# Nanobody design against the general stress protein CsbD

The target is the general stress protein CsbD from Betaproteobacteria: MTWDTIQGNWPHLTGQAKFRWDMLSGADLRSVAGDRGELSARIQERYGVSPEEAHAQVQNWEDSAHSSWLY

The starting nanobody, numbered sequentially along its chain, is: QVQLVESGGGSVQAGGSLRLSCAASGNTSNVFVFGWFRQAPGKEREGVAALLTPSGSTYYADSVKGRFTVSLDNAKNTVYLQMNSLKPEDTALYYCAALALDSSDYEDLYDIESYWGQGTQVTVSA

Predicted complex (target, then binder):
Amino acid sequence: MTWDTIQGNWPHLTGQAKFRWDMLSGADLRSVAGDRGELSARIQERYGVSPEEAHAQVQNWEDSAHSSWLY
Amino acid sequence: QVQLVESGGGSVQAGGSLRLSCAASGNTSNVFVFGWFRQAPGKEREGVAALLTPSGSTYYADSVKGRFTVSLDNAKNTVYLQMNSLKPEDTALYYCAALALDSSDYEDLYDIESYWGQGTQVTVSA
């Protein structure tokens, strides 16, 4: 999936995001609102990782994203 | 409320297999994800496998893909994790988790309740 598709379906991807980053709350996921930069920032905040590490995690998640993830 | 009870953990030699069970009880009608997580000593808890109940779709961490299988028995409300070709790095405390939306209301897909079991230990010897 491209990021445009991820953002457009964001509420329906909360389970997959929560599974990948279980420290992100529902409120965190709402504030992200499918914005890639906001997701990276929230990961940095909750996990205490560098911007480079957060971007790598987000990129890996995007590369794994598939339409079968939607519910 | 959802209650989760794991079982099936134990010690096994590398290359062996184990099947974990997670019995779910309570109001499971709004559960949309059943997942397995694990936490090794000194490491953060990580997602291992997930099953989306509406579609039946599954997801696996890269480290377990092809070796682990998650499944659901709807009649028993029991989630299984079949773990094959176990490696010492699979040693961890394994948790069952359920993600549910607020009951009877699909208008807020962010109102996620998380339910966790107590964990079951898996130890894989070299």

All structures and binding effects described here are model predictions, and none is an experimental finding.

## The target's Pro11 to Phe19 stretch and its C-terminal tail

The first mutant is F32S+L52W. In the starting template, Phe32 of CDR1 rests on the target's Gly15 and Tyr71, and Leu52 of CDR2 on its Trp69. The mutant is predicted to roughly match the template as a binder, so neither substitution is kept. Ser32 only grazes Gly15, while Trp52 spreads over the target's Gln16, Phe19 and Trp69. The gain at one site may offset the loss at the other.

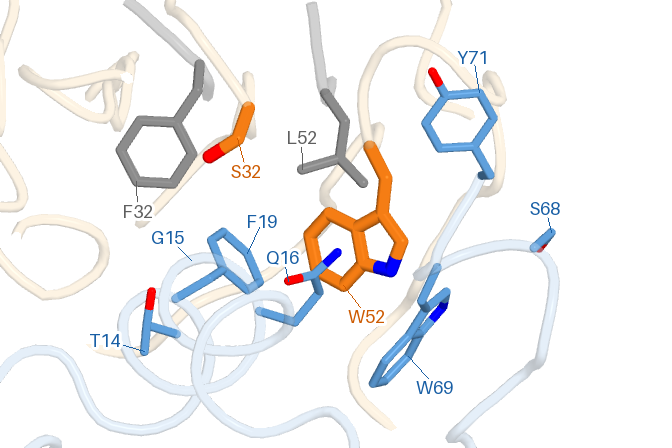
F32S+L52W near the target's Gly15, Phe19, Trp69 and Tyr71, with old side chains gray, new ones orange and target residues blue. In every panel, a dashed line is a polar contact in that particular model; the text counts only contacts that most of the models share.

F32H+E113W changes Phe32 again, along with Glu113 of CDR3, which has no steady contact. The pair seems to help predicted binding greatly and becomes the template. The pose shifts, and His32 lies against the target's Tyr71. Trp113 covers the target's Gly15, Lys18 and Phe19 and hydrogen-bonds to the Gly15 backbone. Glycine leaves a helix surface open to a broad ring, which plausibly explains much of the gain, though neither substitution is tested alone.

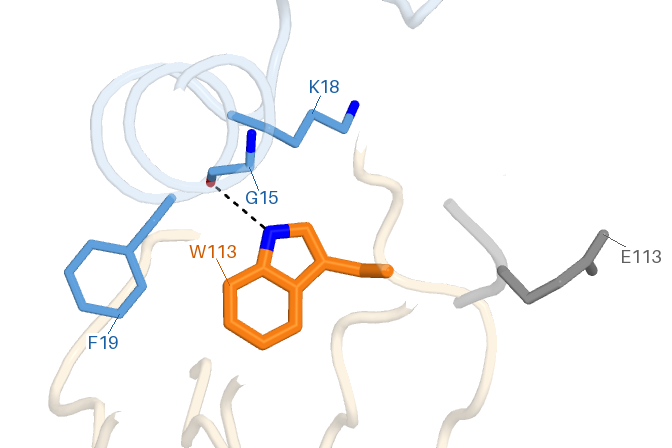
E113W beside the target's Gly15, Lys18 and Phe19, with the old binder laid onto the new pose.

In L52V+Y110W, the outgoing Leu52 sits on the target's Trp69, and Tyr110 of CDR3 on its Pro11, Thr14 and Arg30. Interaction is predicted to be disfavoured, and the template stays. Val52 scarcely reaches the target's tail. Trp110 keeps the tyrosine's partners and adds the target's Trp10, but the binder's Asp102 loses its salt bridge to Arg30. Either the shorter side chain or the bulkier ring could be responsible.

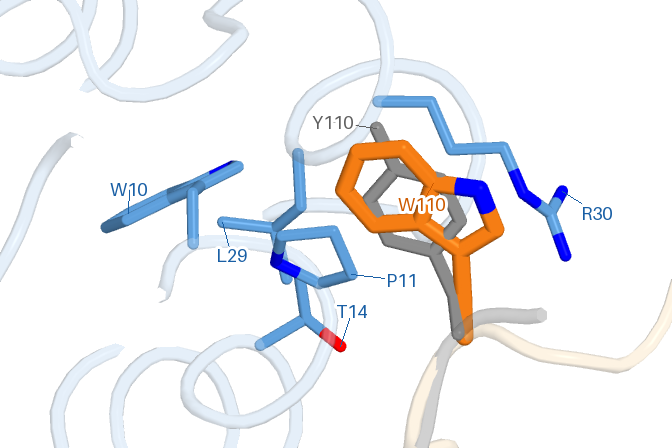
Y110W among the target's Trp10, Pro11, Thr14 and Arg30.

L52G+D111N alters Leu52, on the target's Trp69, together with Asp111 of CDR3. That aspartate makes backbone-mediated hydrogen bonds with the target's Pro11 and Thr14, touches His12 and hydrogen-bonds to Tyr71. The prediction is a probable impairment, so the pair is dropped. Gly52 has no side chain to lay on Trp69. Asn111 keeps the backbone bonds and adds one to Gly15, but leaves His12 and Tyr71. A looser hold on the tail is a likely cause.

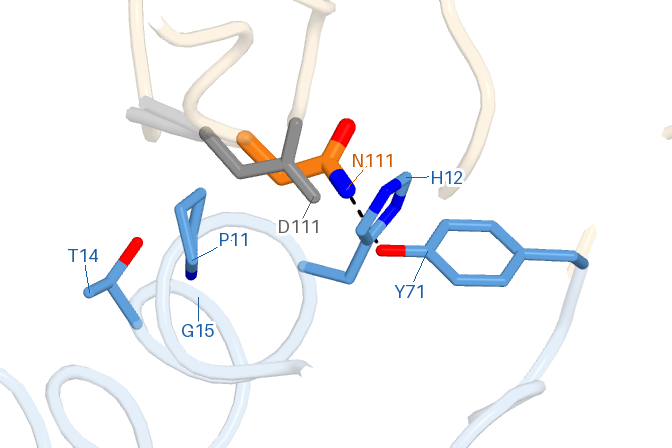
D111N with the target's Pro11, His12, Thr14, Gly15 and Tyr71.

H32T+W113T replaces the binder's rings on the target's Tyr71 and on its Gly15, Lys18 and Phe19. With these in place, the target is predicted to be engaged worse than by the template, which is retained. Neither threonine finds a steady partner, and the pose shifts, taking the framework's Glu44 off the target's Met23. Threonine is probably too short to do the work of these rings.

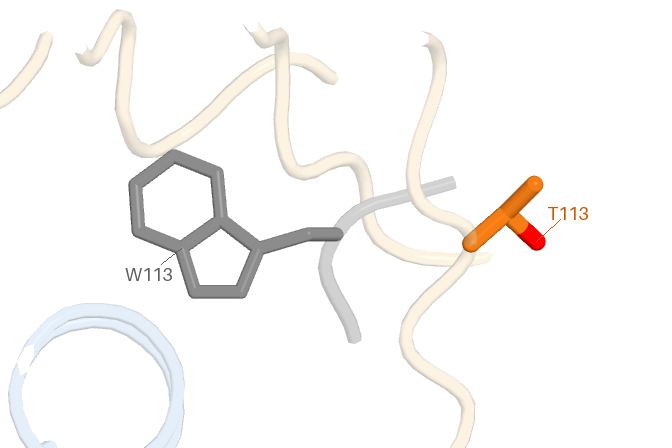
W113T with the old binder laid onto the new pose and no target residue near enough to draw.

## CDR2, CDR1 and the target's aromatic side chains

A50L+Y59F changes two CDR2 residues that touch the target's Phe19, with Tyr59 also hydrogen-bonding to its Gln16. The template is predicted to remain by far the better binder. Leu50 reaches Gln16 and Phe19, while Phe59, lacking the hydroxyl, lies on the target's Trp69 instead. The backbone hydrogen bond from the framework's Gly47 to Phe19 disappears, as does the Asp102 salt bridge. The larger leucine may crowd the site, though its effect cannot be separated from that of Phe59.

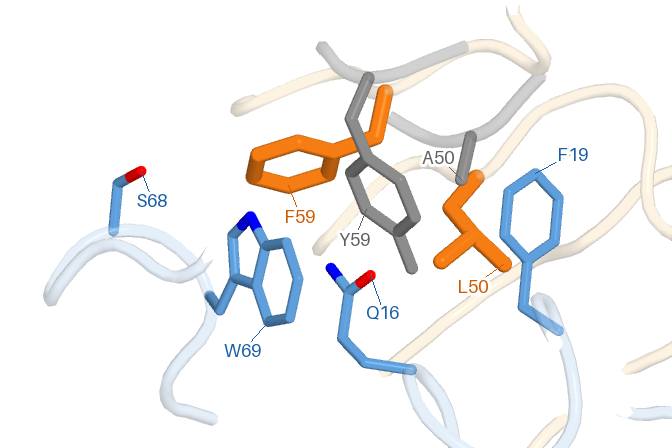
A50L+Y59F around the target's Gln16, Phe19 and Trp69.

H32L is a single substitution of the binder residue lying against the target's Tyr71. It seems to hurt predicted binding and is not kept. Leu32 still touches Tyr71, although the binder's Asp102 again loses the target's Arg30. In this pose a flat, polar ring may suit the tyrosine better than a branched hydrocarbon, but the local contacts do not settle it.

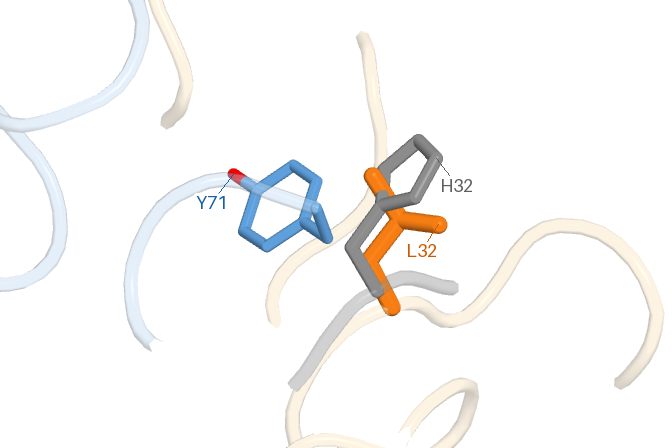
H32L next to the target's Tyr71.

S57Y+L109R replaces two residues at the fringe: Ser57 of CDR2 brushes the target's Ser68, and Leu109 of CDR3 its Pro11. Interaction is predicted to be favoured, and this mutant becomes the template. Tyr57 lies across the target's His66, Ser68 and Trp69, and the binder's Leu52 now reaches Ser68 too. Arg109 hardly meets the target, so the added aromatic surface is the likelier source of the gain.

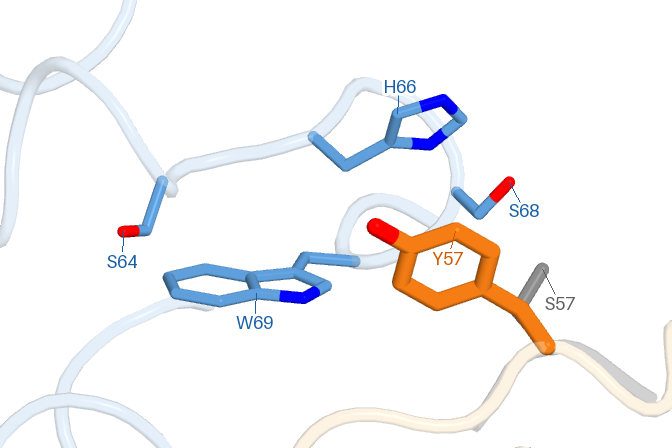
S57Y against the target's His66, Ser68 and Trp69.

Y57L+E107K exchanges that tyrosine, on the target's His66, Ser68 and Trp69, and reverses the charge of the binder's Glu107, which has no steady partner. The model points to a probable impairment, leaving the template unchanged. Leu57 holds only His66, and Lys107 makes no lasting contact. This supports a need for a broad ring at position 57, although a charge effect remains possible.

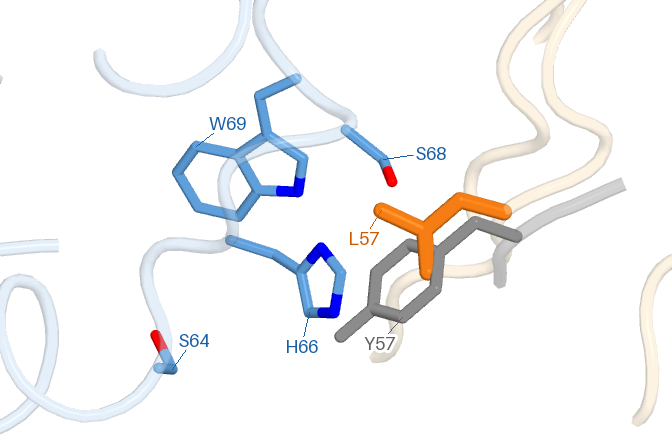
Y57L near the target's His66, Ser68 and Trp69.

## CDR3 along the target's helix and CDR2 around its Phe19

E107N+D111A removes the charge from the binder's unengaged Glu107 and from Asp111, which contacts the target's Pro11, His12, Thr14 and Tyr71. The target is predicted to be engaged about as well as by the template, which stays. Asn107 remains free. Ala111 loses Tyr71 but keeps His12 and the backbone bonds, adding one to the target's Gly15. Position 111 therefore appears to work largely through its main chain.

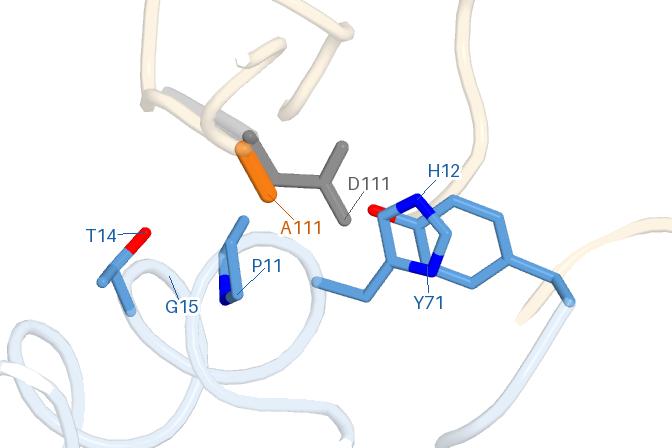
D111A beside the target's Pro11, His12, Thr14, Gly15 and Tyr71.

A50S+L101V alters Ala50, on the target's Phe19, and Leu101 of CDR3, which just skims its Tyr71. The mutant is expected to roughly equal the template and is not carried forward. Both new residues behave like the old ones, and the binder's Tyr106 gains a hydrogen bond to the target's His12. Serine is close to alanine in size, which probably explains its fit beside Phe19.

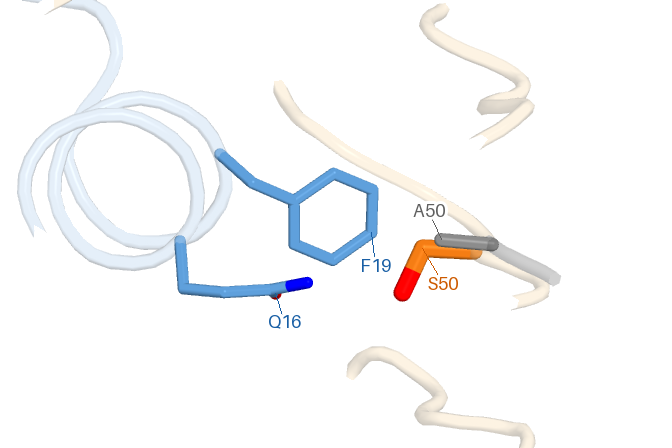
A50S facing the target's Gln16 and Phe19.

Y59D+Y110R puts charges in place of two binder tyrosines. Tyr59 now touches the target's Gln16, Phe19 and Trp69, and Tyr110 its Pro11, Thr14 and Arg30. The pair seems to hurt predicted binding severely and is discarded. The model cannot place this binder with confidence, so new contacts are unknown. Aspartate would be a poor partner for aromatic rings, and arginine could repel the target's Arg30.

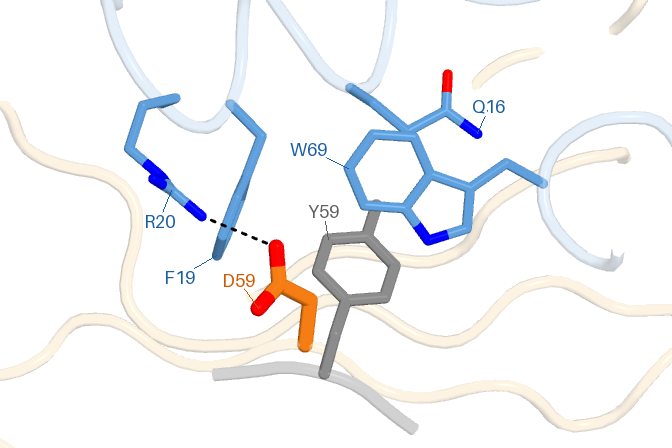
Y59D with the target's Gln16, Phe19, Arg20 and Trp69.

Y59W+Y110L replaces the same tyrosines, at the target's Phe19 and Pro11 patches, with uncharged residues. Interaction is predicted to be strongly disfavoured, and the template stands. Again no reliable pose emerges. Unwanted charge cannot explain this result, which suggests that size and shape matter at one or both positions.

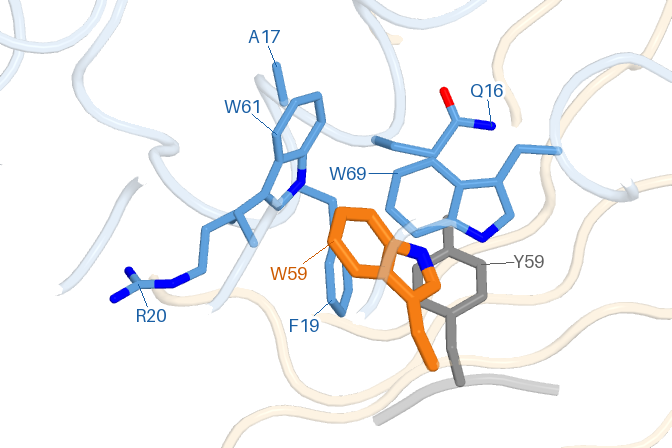
Y59W with the target's Gln16, Phe19, Trp61 and Trp69.

## The CDR3 edge and the contacts with the target's Trp69

R109G removes a binder side chain that only brushes the target's Pro11 and His12. The prediction is a probable improvement, and the mutant becomes the template. Gly109 itself hardly touches the target. Elsewhere, the binder's His32 gains a hydrogen bond to the backbone of the target's Trp69, and Leu101 settles on its Tyr71. Glycine may give CDR3 the freedom to seat better.

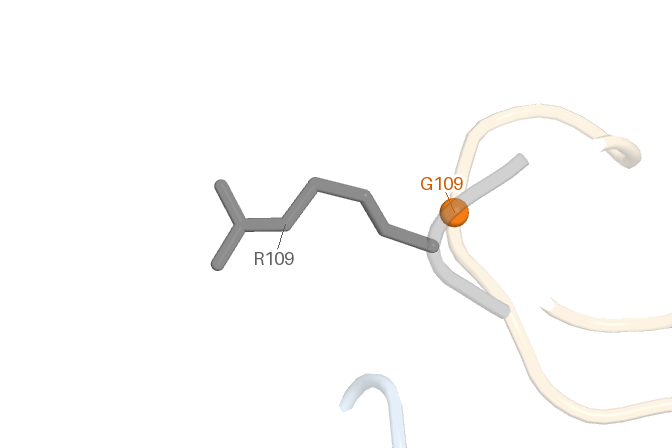
R109G, with no target residue close enough to be shown.

G109L restores the starting leucine at this site on the edge of the target's Pro11. The target is predicted to be engaged worse than by the template, so glycine stays. Leu109 adds almost no contact, and the recent gains at the binder's His32 and Leu101 vanish. Since glycine outdoes both arginine and leucine, the benefit likely comes from loop geometry or reduced bulk, beyond any loss of charge.

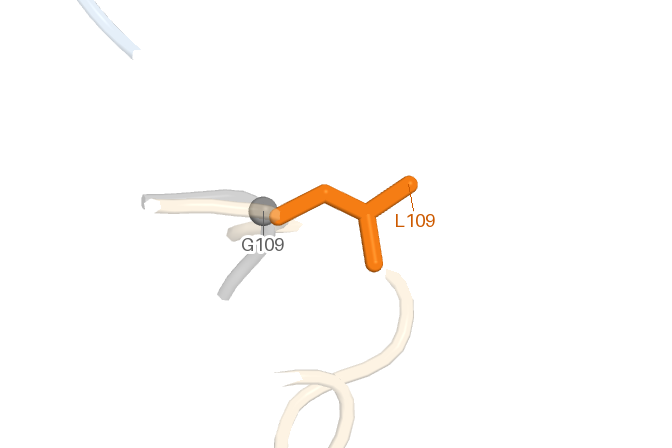
G109L, with no target residue within drawing range.

Y59I+L99V changes Tyr59, on the target's Gln16, Phe19 and Trp69, and Leu99 of CDR3, on its Gly15. The mutant is predicted to be about level with the template and is not adopted. Ile59 keeps both aromatic partners but loses Gln16, and Val99 has no steady contact. The hydrogen bond to Gln16 thus looks dispensable, at least in this combination.

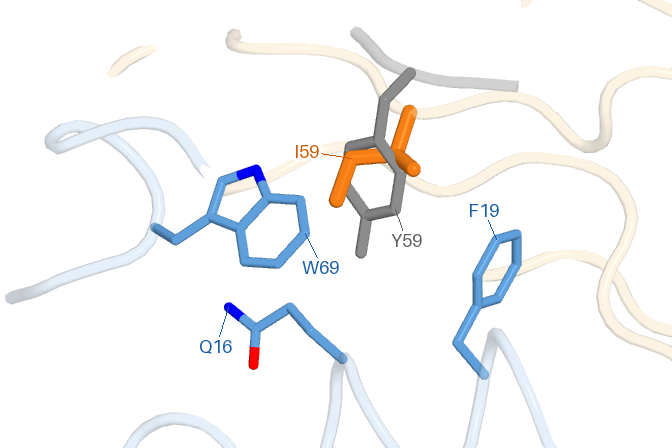
Y59I beside the target's Gln16, Phe19 and Trp69.

Y59L+D111N alters the same tyrosine along with Asp111, which contacts the target's Pro11, His12, Thr14 and Tyr71. It seems to hurt predicted binding greatly, and the template is kept. Leu59 touches the target's Phe19 and Trp69 just as isoleucine does, and Asn111 keeps the aspartate's partners. The binder's His32 loses its bond to Trp69, and Leu52 leaves the target's Ser68. These modest changes do not explain so large a drop.

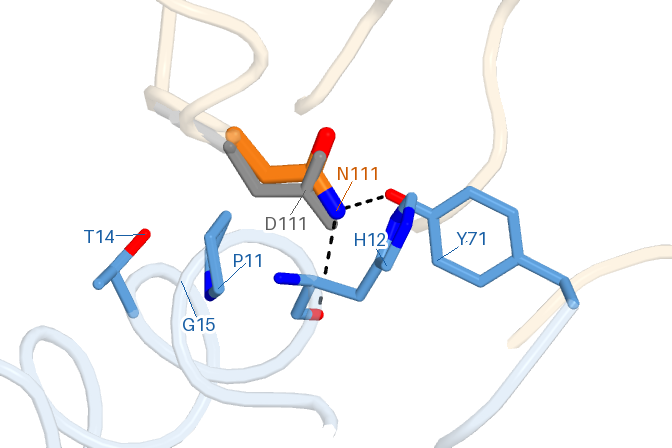
D111N among the target's Pro11, His12, Thr14 and Tyr71.

L52I+D108E changes Leu52, on the target's Ser68 and Trp69, and Asp108 of CDR3, in faint contact with its Arg30. Interaction is predicted to be disfavoured, so neither substitution is kept. Ile52 holds only Trp69, Glu108 has no steady partner, and His32 loses its hydrogen bond. Branching nearer the backbone may fit the tail less well, as with Val52, though both come paired with another substitution.

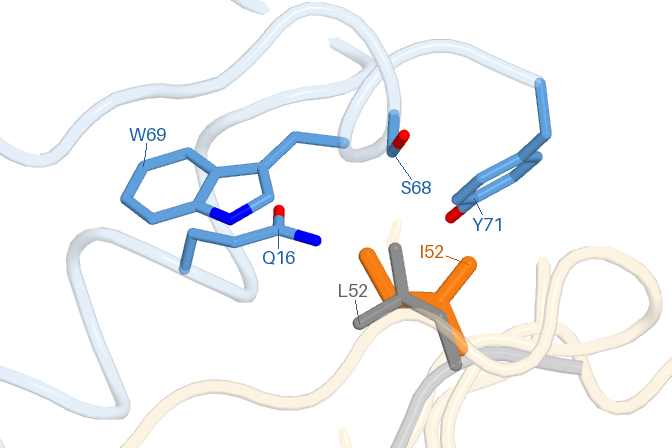
L52I near the target's Ser68, Trp69 and Tyr71.

## The whole interface

The best design carries F32H+S57Y+L109G+E113W. It has a confidently modelled interface and is predicted to bind far better than the starting nanobody.

Its sequence is: QVQLVESGGGSVQAGGSLRLSCAASGNTSNVHVFGWFRQAPGKEREGVAALLTPSGYTYYADSVKGRFTVSLDNAKNTVYLQMNSLKPEDTALYYCAALALDSSDYEDGYDIWSYWGQGTQVTVSA

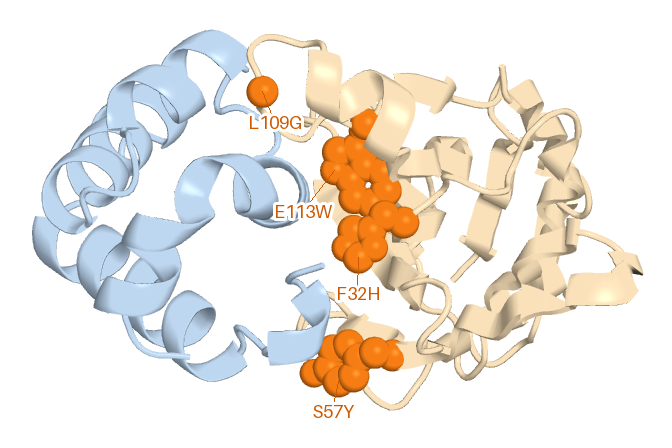
The final complex, with the target pale blue, the binder pale orange and side chains that differ from the start as orange spheres.

The predictions favor a binder that holds both the target's helix from Pro11 to Phe19 and its tail from His66 to Tyr71. On the helix, they favor tryptophan at binder position 113 over Gly15, tyrosine at 110 against Pro11, Thr14 and Arg30, and backbone hydrogen bonding from 111, where aspartate or alanine serves. Glycine is preferred at 109.

The target's Phe19 is best met by a small residue at binder position 50 and tyrosine at 59, where isoleucine is also tolerated. The framework's Phe37 and Gly47 complete that site, while Glu44 touches the target's Met23 and Arg45 forms a salt bridge with its Asp22. On the tail, the predictions favor histidine at binder position 32, tyrosine at 57 and leucine at 52.

They disfavor leucine at 32 and a long side chain at 109. With less certainty, because the evidence comes from paired substitutions, they also argue against giving up the rings at 57 and 113, shortened or beta-branched residues at 52, leucine at 50, asparagine at 111, and replacing Tyr59 and Tyr110 together.